# Editing a minibinder against Ribonuclease 3

The starting design was a 70-residue minibinder that laid its beta sheet across a mostly helical face of Ribonuclease 3 from Lactobacillus acidophilus. All structures and outcomes here were computed, not measured in experiments.

Target sequence: MVSTKFLNKLKNEYNIEFNNEKLLEEAFTHSSYSNEHPDDGIRDYEKLEFLGDAVLELAVSNYLYRHYPKLNEGELTRLRSNIVRTEGFSEFAIECGFQKEIHLGNGEEKAGARNRKTLLEDVFEAFNGALFLDQGMPAVERFLHLTVYPLIAKGEFDDSRDYKTDLQELLQQNGPVNIEYSVISESQLPSHFVVELKINDQVQTQGEGHNKKAAEQQAAKAALQKFE

Starting binder: GEYRVDYDPEPGLFIIEYGESVEIYGYQATEDSYMVYFRYDGRAYELKVNTSDIEEVVEAAVRRLEEAMQ

In the middle of the sheet, the binder's Tyr25, Tyr27 and Tyr37 gathered around the target's His145. To one side, binder Pro11 and Leu13 rested against target His67. To the other, binder Arg39 formed salt bridges with target Glu13 and Glu95. The binder's Glu10 and Glu23 paired with the target's Lys70 and Lys154, respectively.

1. The first round put arginine in place of the binder's Tyr25. Judged against the starting design, the predicted hold on the target was far looser. The tyrosine had hydrogen-bonded to target Tyr63 and His145 while nestling against Tyr149, Pro150 and Ala153. With arginine, the binder could not be placed reliably, perhaps because this largely nonpolar patch was a poor home for a charge. The edit was dropped.

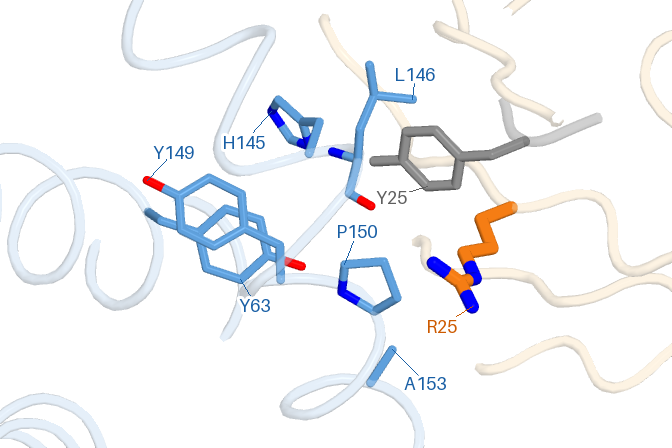
Arginine (orange) in place of binder Tyr25 (gray), with target residues in blue, including Tyr63, His145, Tyr149 and Pro150. Each close-up shows one of several predicted models, with close polar atoms joined by dashes; the description keeps to bonds found in a majority of the models.

2. With leucine in place of the binder's Tyr25, predicted affinity fell. Leucine still touched target Tyr149 and Pro150, but it could not make the tyrosine's hydrogen bonds and no longer reached His145 or Ala153. Binder Leu13 also came away from target His67 and Tyr68. The smaller side chain probably filled the site less well, and the starting design stayed.

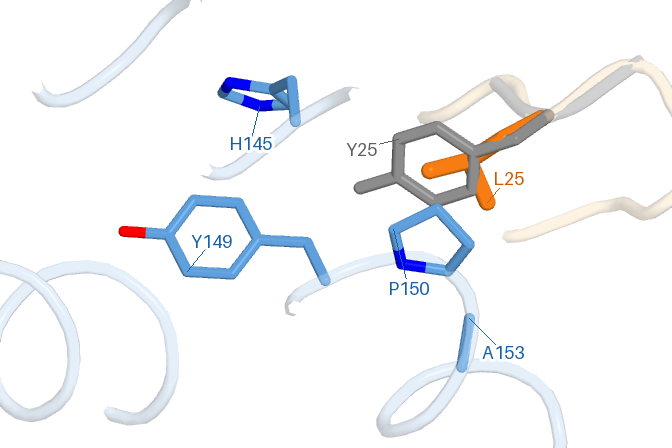
Leucine in place of binder Tyr25 near target His145, Tyr149, Pro150 and Ala153, with the old binder laid onto the new pose.

3. Relative to the starting design, asparagine in place of the binder's Asp8 left the modelled association about the same. The aspartate had only grazed the target, whereas asparagine hydrogen-bonded to target Tyr68 and the backbone of Ala153. However, binder Glu10 lost its salt bridge to target Lys70, and binder Pro11 left target His67. Gains and losses seemed to cancel, and the edit was not kept.

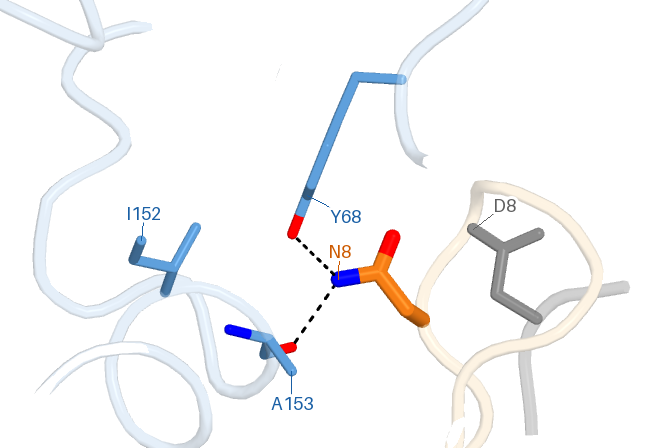
Asparagine in place of binder Asp8 beside target Tyr68, Ile152 and Ala153, with the old binder overlaid on the new pose.

4. The variant with valine in place of the binder's Leu13 was predicted to bind about as tightly as the starting design. Valine, one carbon smaller, kept contact with target Ala153 but gave up His67 and Tyr68. The position apparently tolerated a smaller hydrophobic residue, though new contacts near the binder's N-terminus may have compensated. Leucine stayed.

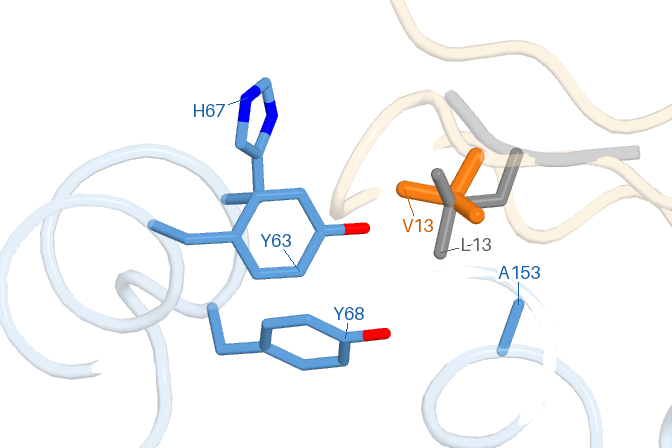
Valine in place of binder Leu13, with target Tyr63, His67, Tyr68 and Ala153.

5. Next came methionine in place of the binder's Tyr7, and the computed hold was slightly looser than the starting design's. Tyrosine had leaned on target Pro190 and shared a backbone hydrogen bond with Ser191, while methionine found no lasting partner. A new salt bridge from binder Glu46 to target Arg142 may have partly offset these losses and that of the bridge to target Lys70. The edit was set aside.

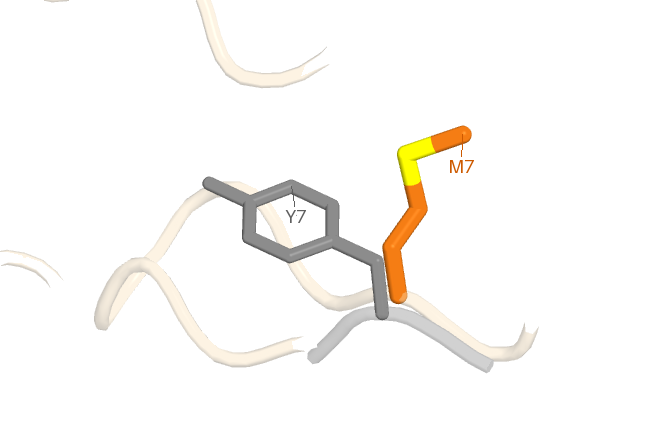
Methionine in place of binder Tyr7, with the old binder laid onto the new pose and no target residue near enough to draw.

6. This round made two binder edits, leucine in place of Tyr25 and arginine in place of Gly42. Predicted affinity rose above that of the starting design. Leu25 lay against target His145, Tyr149 and Pro150, and Arg42 reached from its loop to target Glu13, which glycine had only brushed. Since the leucine alone had hurt in round 2, the gain probably came from adding arginine, whose positive charge suited an acidic neighbor. Both edits were carried forward.

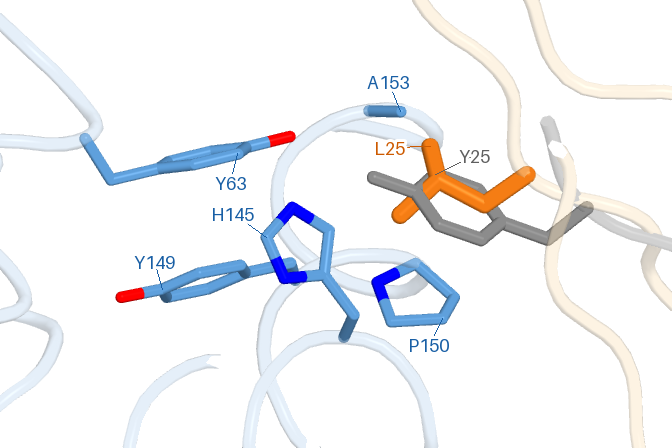
Leucine in place of binder Tyr25, with target Tyr63, His145, Tyr149, Pro150 and Ala153.

7. Relative to the best design so far, lysine in place of the binder's Pro11 strengthened the predicted association. Proline had touched target His67 and Pro69. Lysine lay along His67 and Tyr68, and its backbone hydrogen-bonded to His67. Removing the rigid proline may have let this loop settle, although the whole binder shifted and shed some contacts elsewhere, so the cause need not have been local. The edit was kept.

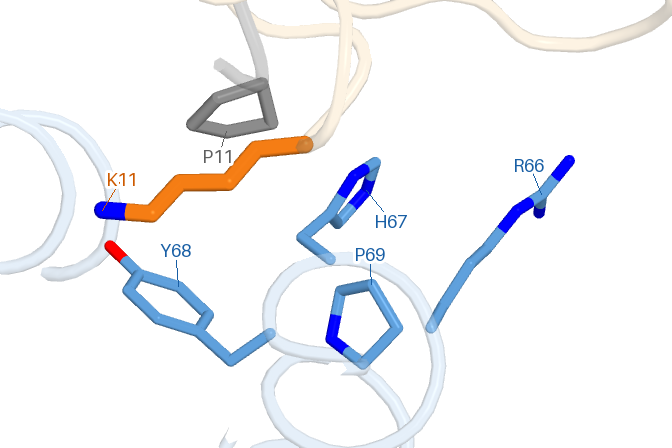
Lysine in place of binder Pro11, with target Arg66, His67, Tyr68 and Pro69.

8. With alanine in place of the binder's new Lys11, the complex was predicted to be less tight than the best design so far. Alanine preserved both the packing and the backbone hydrogen bond with target His67, but fell short of Tyr68. This suggested that lysine offered more than freedom from proline: its long side chain probably mattered too. Lysine stayed.

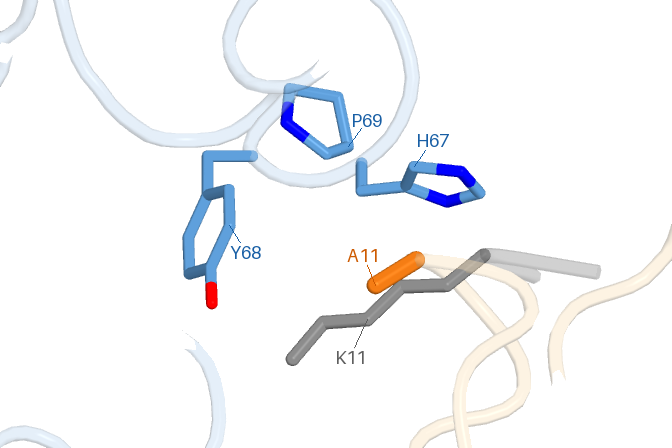
Alanine in place of binder Lys11, with target His67, Tyr68 and Pro69.

9. Judged against the best design so far, aspartate in place of the binder's Leu13 gave a looser predicted hold. Aspartate gained hydrogen bonds to target Tyr63 and His67 but lost leucine's contact with Tyr68. Stripping water from a charged group is costly, and among these aromatic rings the new bonds probably did not repay that cost. The edit was dropped.

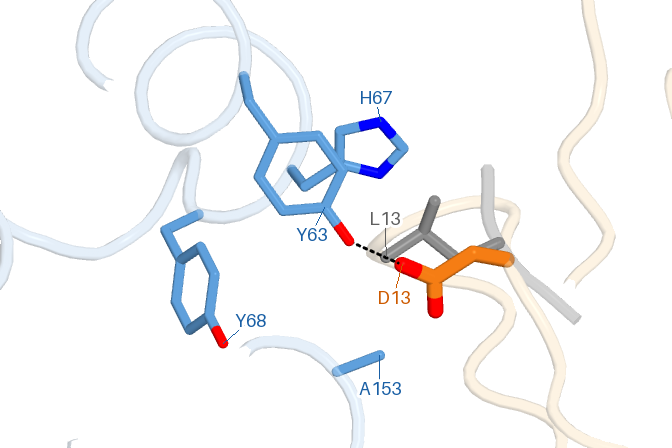
Aspartate in place of binder Leu13, with target Tyr63, His67, Tyr68 and Ala153.

10. When the binder carried asparagine in place of Arg42, computed affinity fell. In the best design so far, the arginine formed a salt bridge with target Glu13, despite lying near the target's positive Lys9. Neutral asparagine still touched Glu13 but could not pair with its charge, and binder Arg39 also lost its bridge to target Glu95. Positive charge seemed to suit this edge of the site, and Arg42 remained.

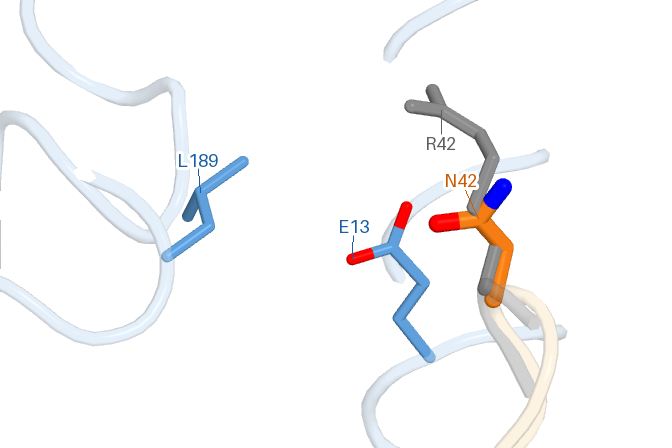
Asparagine in place of binder Arg42, with target Glu13 and Leu189.

11. Relative to the best design so far, asparagine in place of the binder's Leu13 greatly weakened the modelled association. Where leucine had pressed against target His67 and Tyr68, asparagine only skimmed Tyr63 and Ala153. The nearby salt bridge from binder Glu10 to target Lys70 disappeared too. Having neither leucine's packing nor aspartate's hydrogen bonds may explain the size of the drop. Leucine was retained.

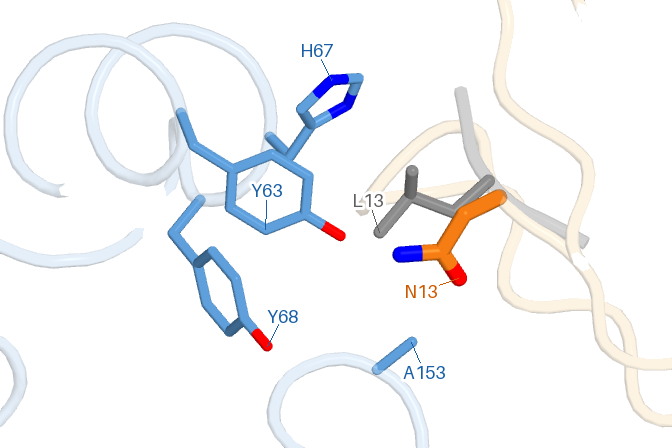
Asparagine in place of binder Leu13, with target Tyr63, His67, Tyr68 and Ala153.

12. A binder with asparagine in place of Tyr27 and tryptophan in place of Arg39 was predicted to bind far less tightly than the best design so far. Tyr27 had spanned target His67 and His145, while Arg39 had paired with target Glu13 and Glu95 and hydrogen-bonded to Tyr14. No trustworthy arrangement of the new complex emerged. Losing the ring, trading the charge for bulk, or both could have been responsible, and neither edit was kept.

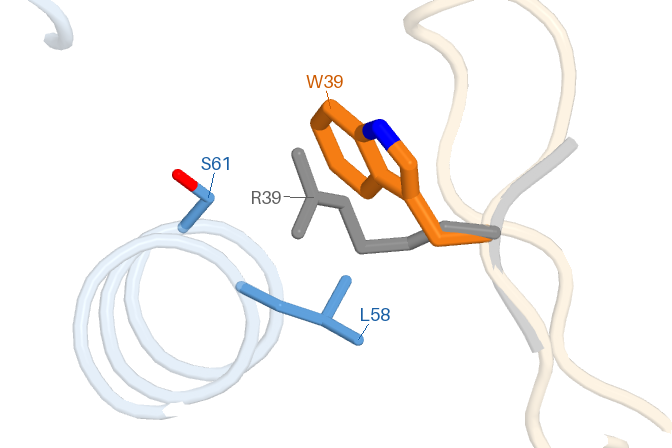
Tryptophan in place of binder Arg39 near target Leu58 and Ser61, with the old binder overlaid on the new pose.

13. This round gave the binder aspartate in place of Leu13 and tyrosine in place of Met35. Against the best design so far, its expected hold was far looser. Its position on the target was uncertain, leaving no new contacts to interpret. Met35, on the fourth strand, had made no consistent contact with the target. Aspartate alone had cost less in round 9, so the tyrosine probably added to the harm in this pairing. Both edits were discarded.

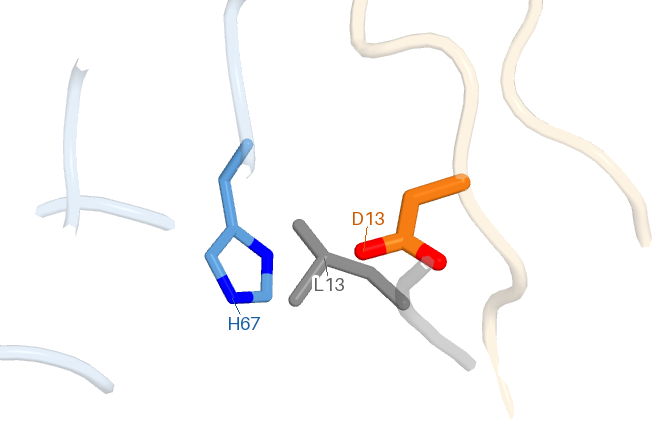
Aspartate in place of binder Leu13 near target His67, with the old binder laid onto the new pose.

14. With histidine in place of the binder's Ala44, predicted affinity fell far below that of the best design so far. The alanine, on the fifth strand, had tucked against target Glu13, Tyr14 and Leu146 while its backbone hydrogen-bonded to that of Asn12. The variant had no dependable placement, plausibly because a ring could not fit where a methyl group had sat. Alanine stayed.

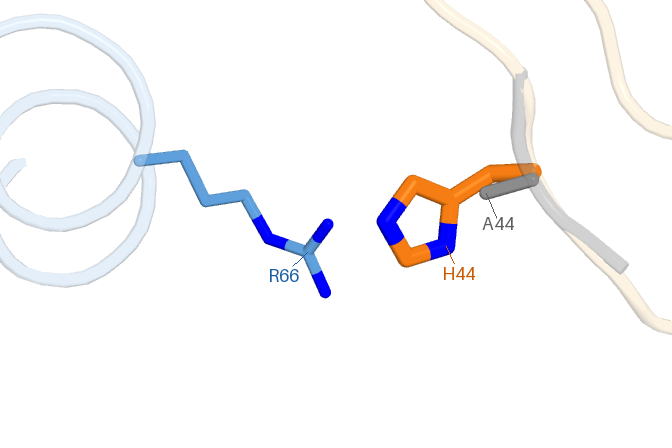
Histidine in place of binder Ala44 near target Arg66, with the old binder overlaid on the new pose.

15. Relative to the best design so far, phenylalanine in place of the binder's Leu25 strengthened the predicted association. Leucine had been touching only target Tyr149 and Pro150. Phenylalanine kept both and added Tyr63, His145 and Ala153. A flat ring apparently filled this patch well even without the original tyrosine's hydroxyl, though the two aromatics were never compared directly. The edit was kept.

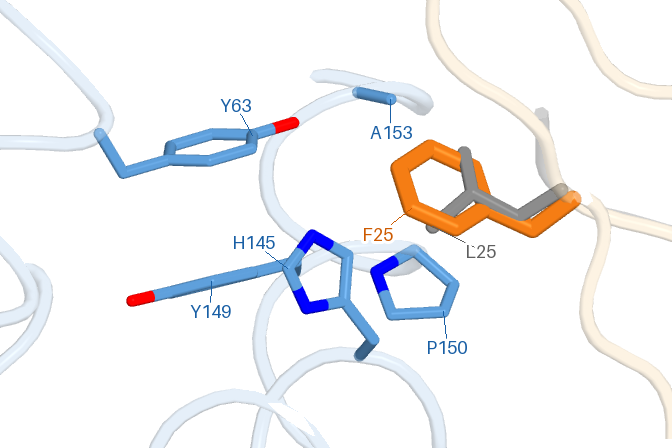
Phenylalanine in place of binder Leu25, with target Tyr63, His145, Tyr149, Pro150 and Ala153.

The best design overall carried lysine in place of Pro11, phenylalanine in place of Tyr25 and arginine in place of Gly42. It was predicted to bind far better than the starting design, and its interface was modelled with confidence.

Final binder: GEYRVDYDPEKGLFIIEYGESVEIFGYQATEDSYMVYFRYDRRAYELKVNTSDIEEVVEAAVRRLEEAMQ

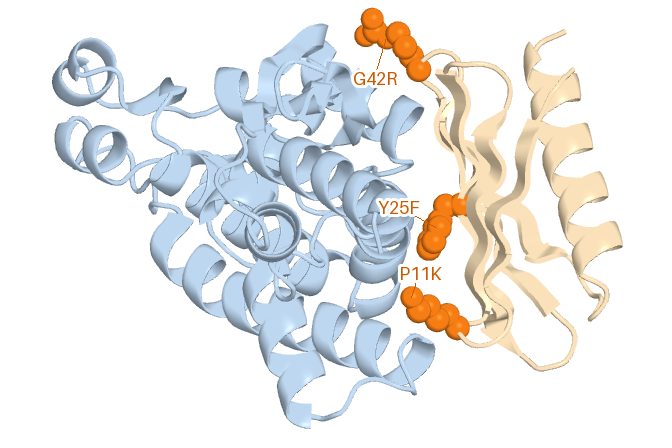
The final complex, with the target in pale blue, the binder in pale orange and the side chains changed from the start as orange spheres.

For a binder to this target, the predictions favored an aromatic and hydrophobic center. That meant a ring at binder position 25 to cover target Tyr63, His145, Tyr149, Pro150 and Ala153, and a nonpolar residue such as leucine or valine at position 13. Binder Tyr27 and Tyr37 flanked target His145, though neither was edited alone. In the loop, the long lysine at position 11, reaching target His67 and Tyr68, did better than proline or alanine.

Around that center, the predictions favored complementary charges and a close fit. Binder Arg42 joined Arg39 at the acidic patch formed by target Glu13 and Glu95, the unedited binder Glu10 and Glu23 met target Lys70 and Lys154, and the binder's small Ala44 sat where the two backbones joined. The predictions argued against arginine or leucine at binder position 25, aspartate or asparagine at 13, loss of the charge at 42, bulk at 44, and giving up the ring at 27 together with the charge at 39.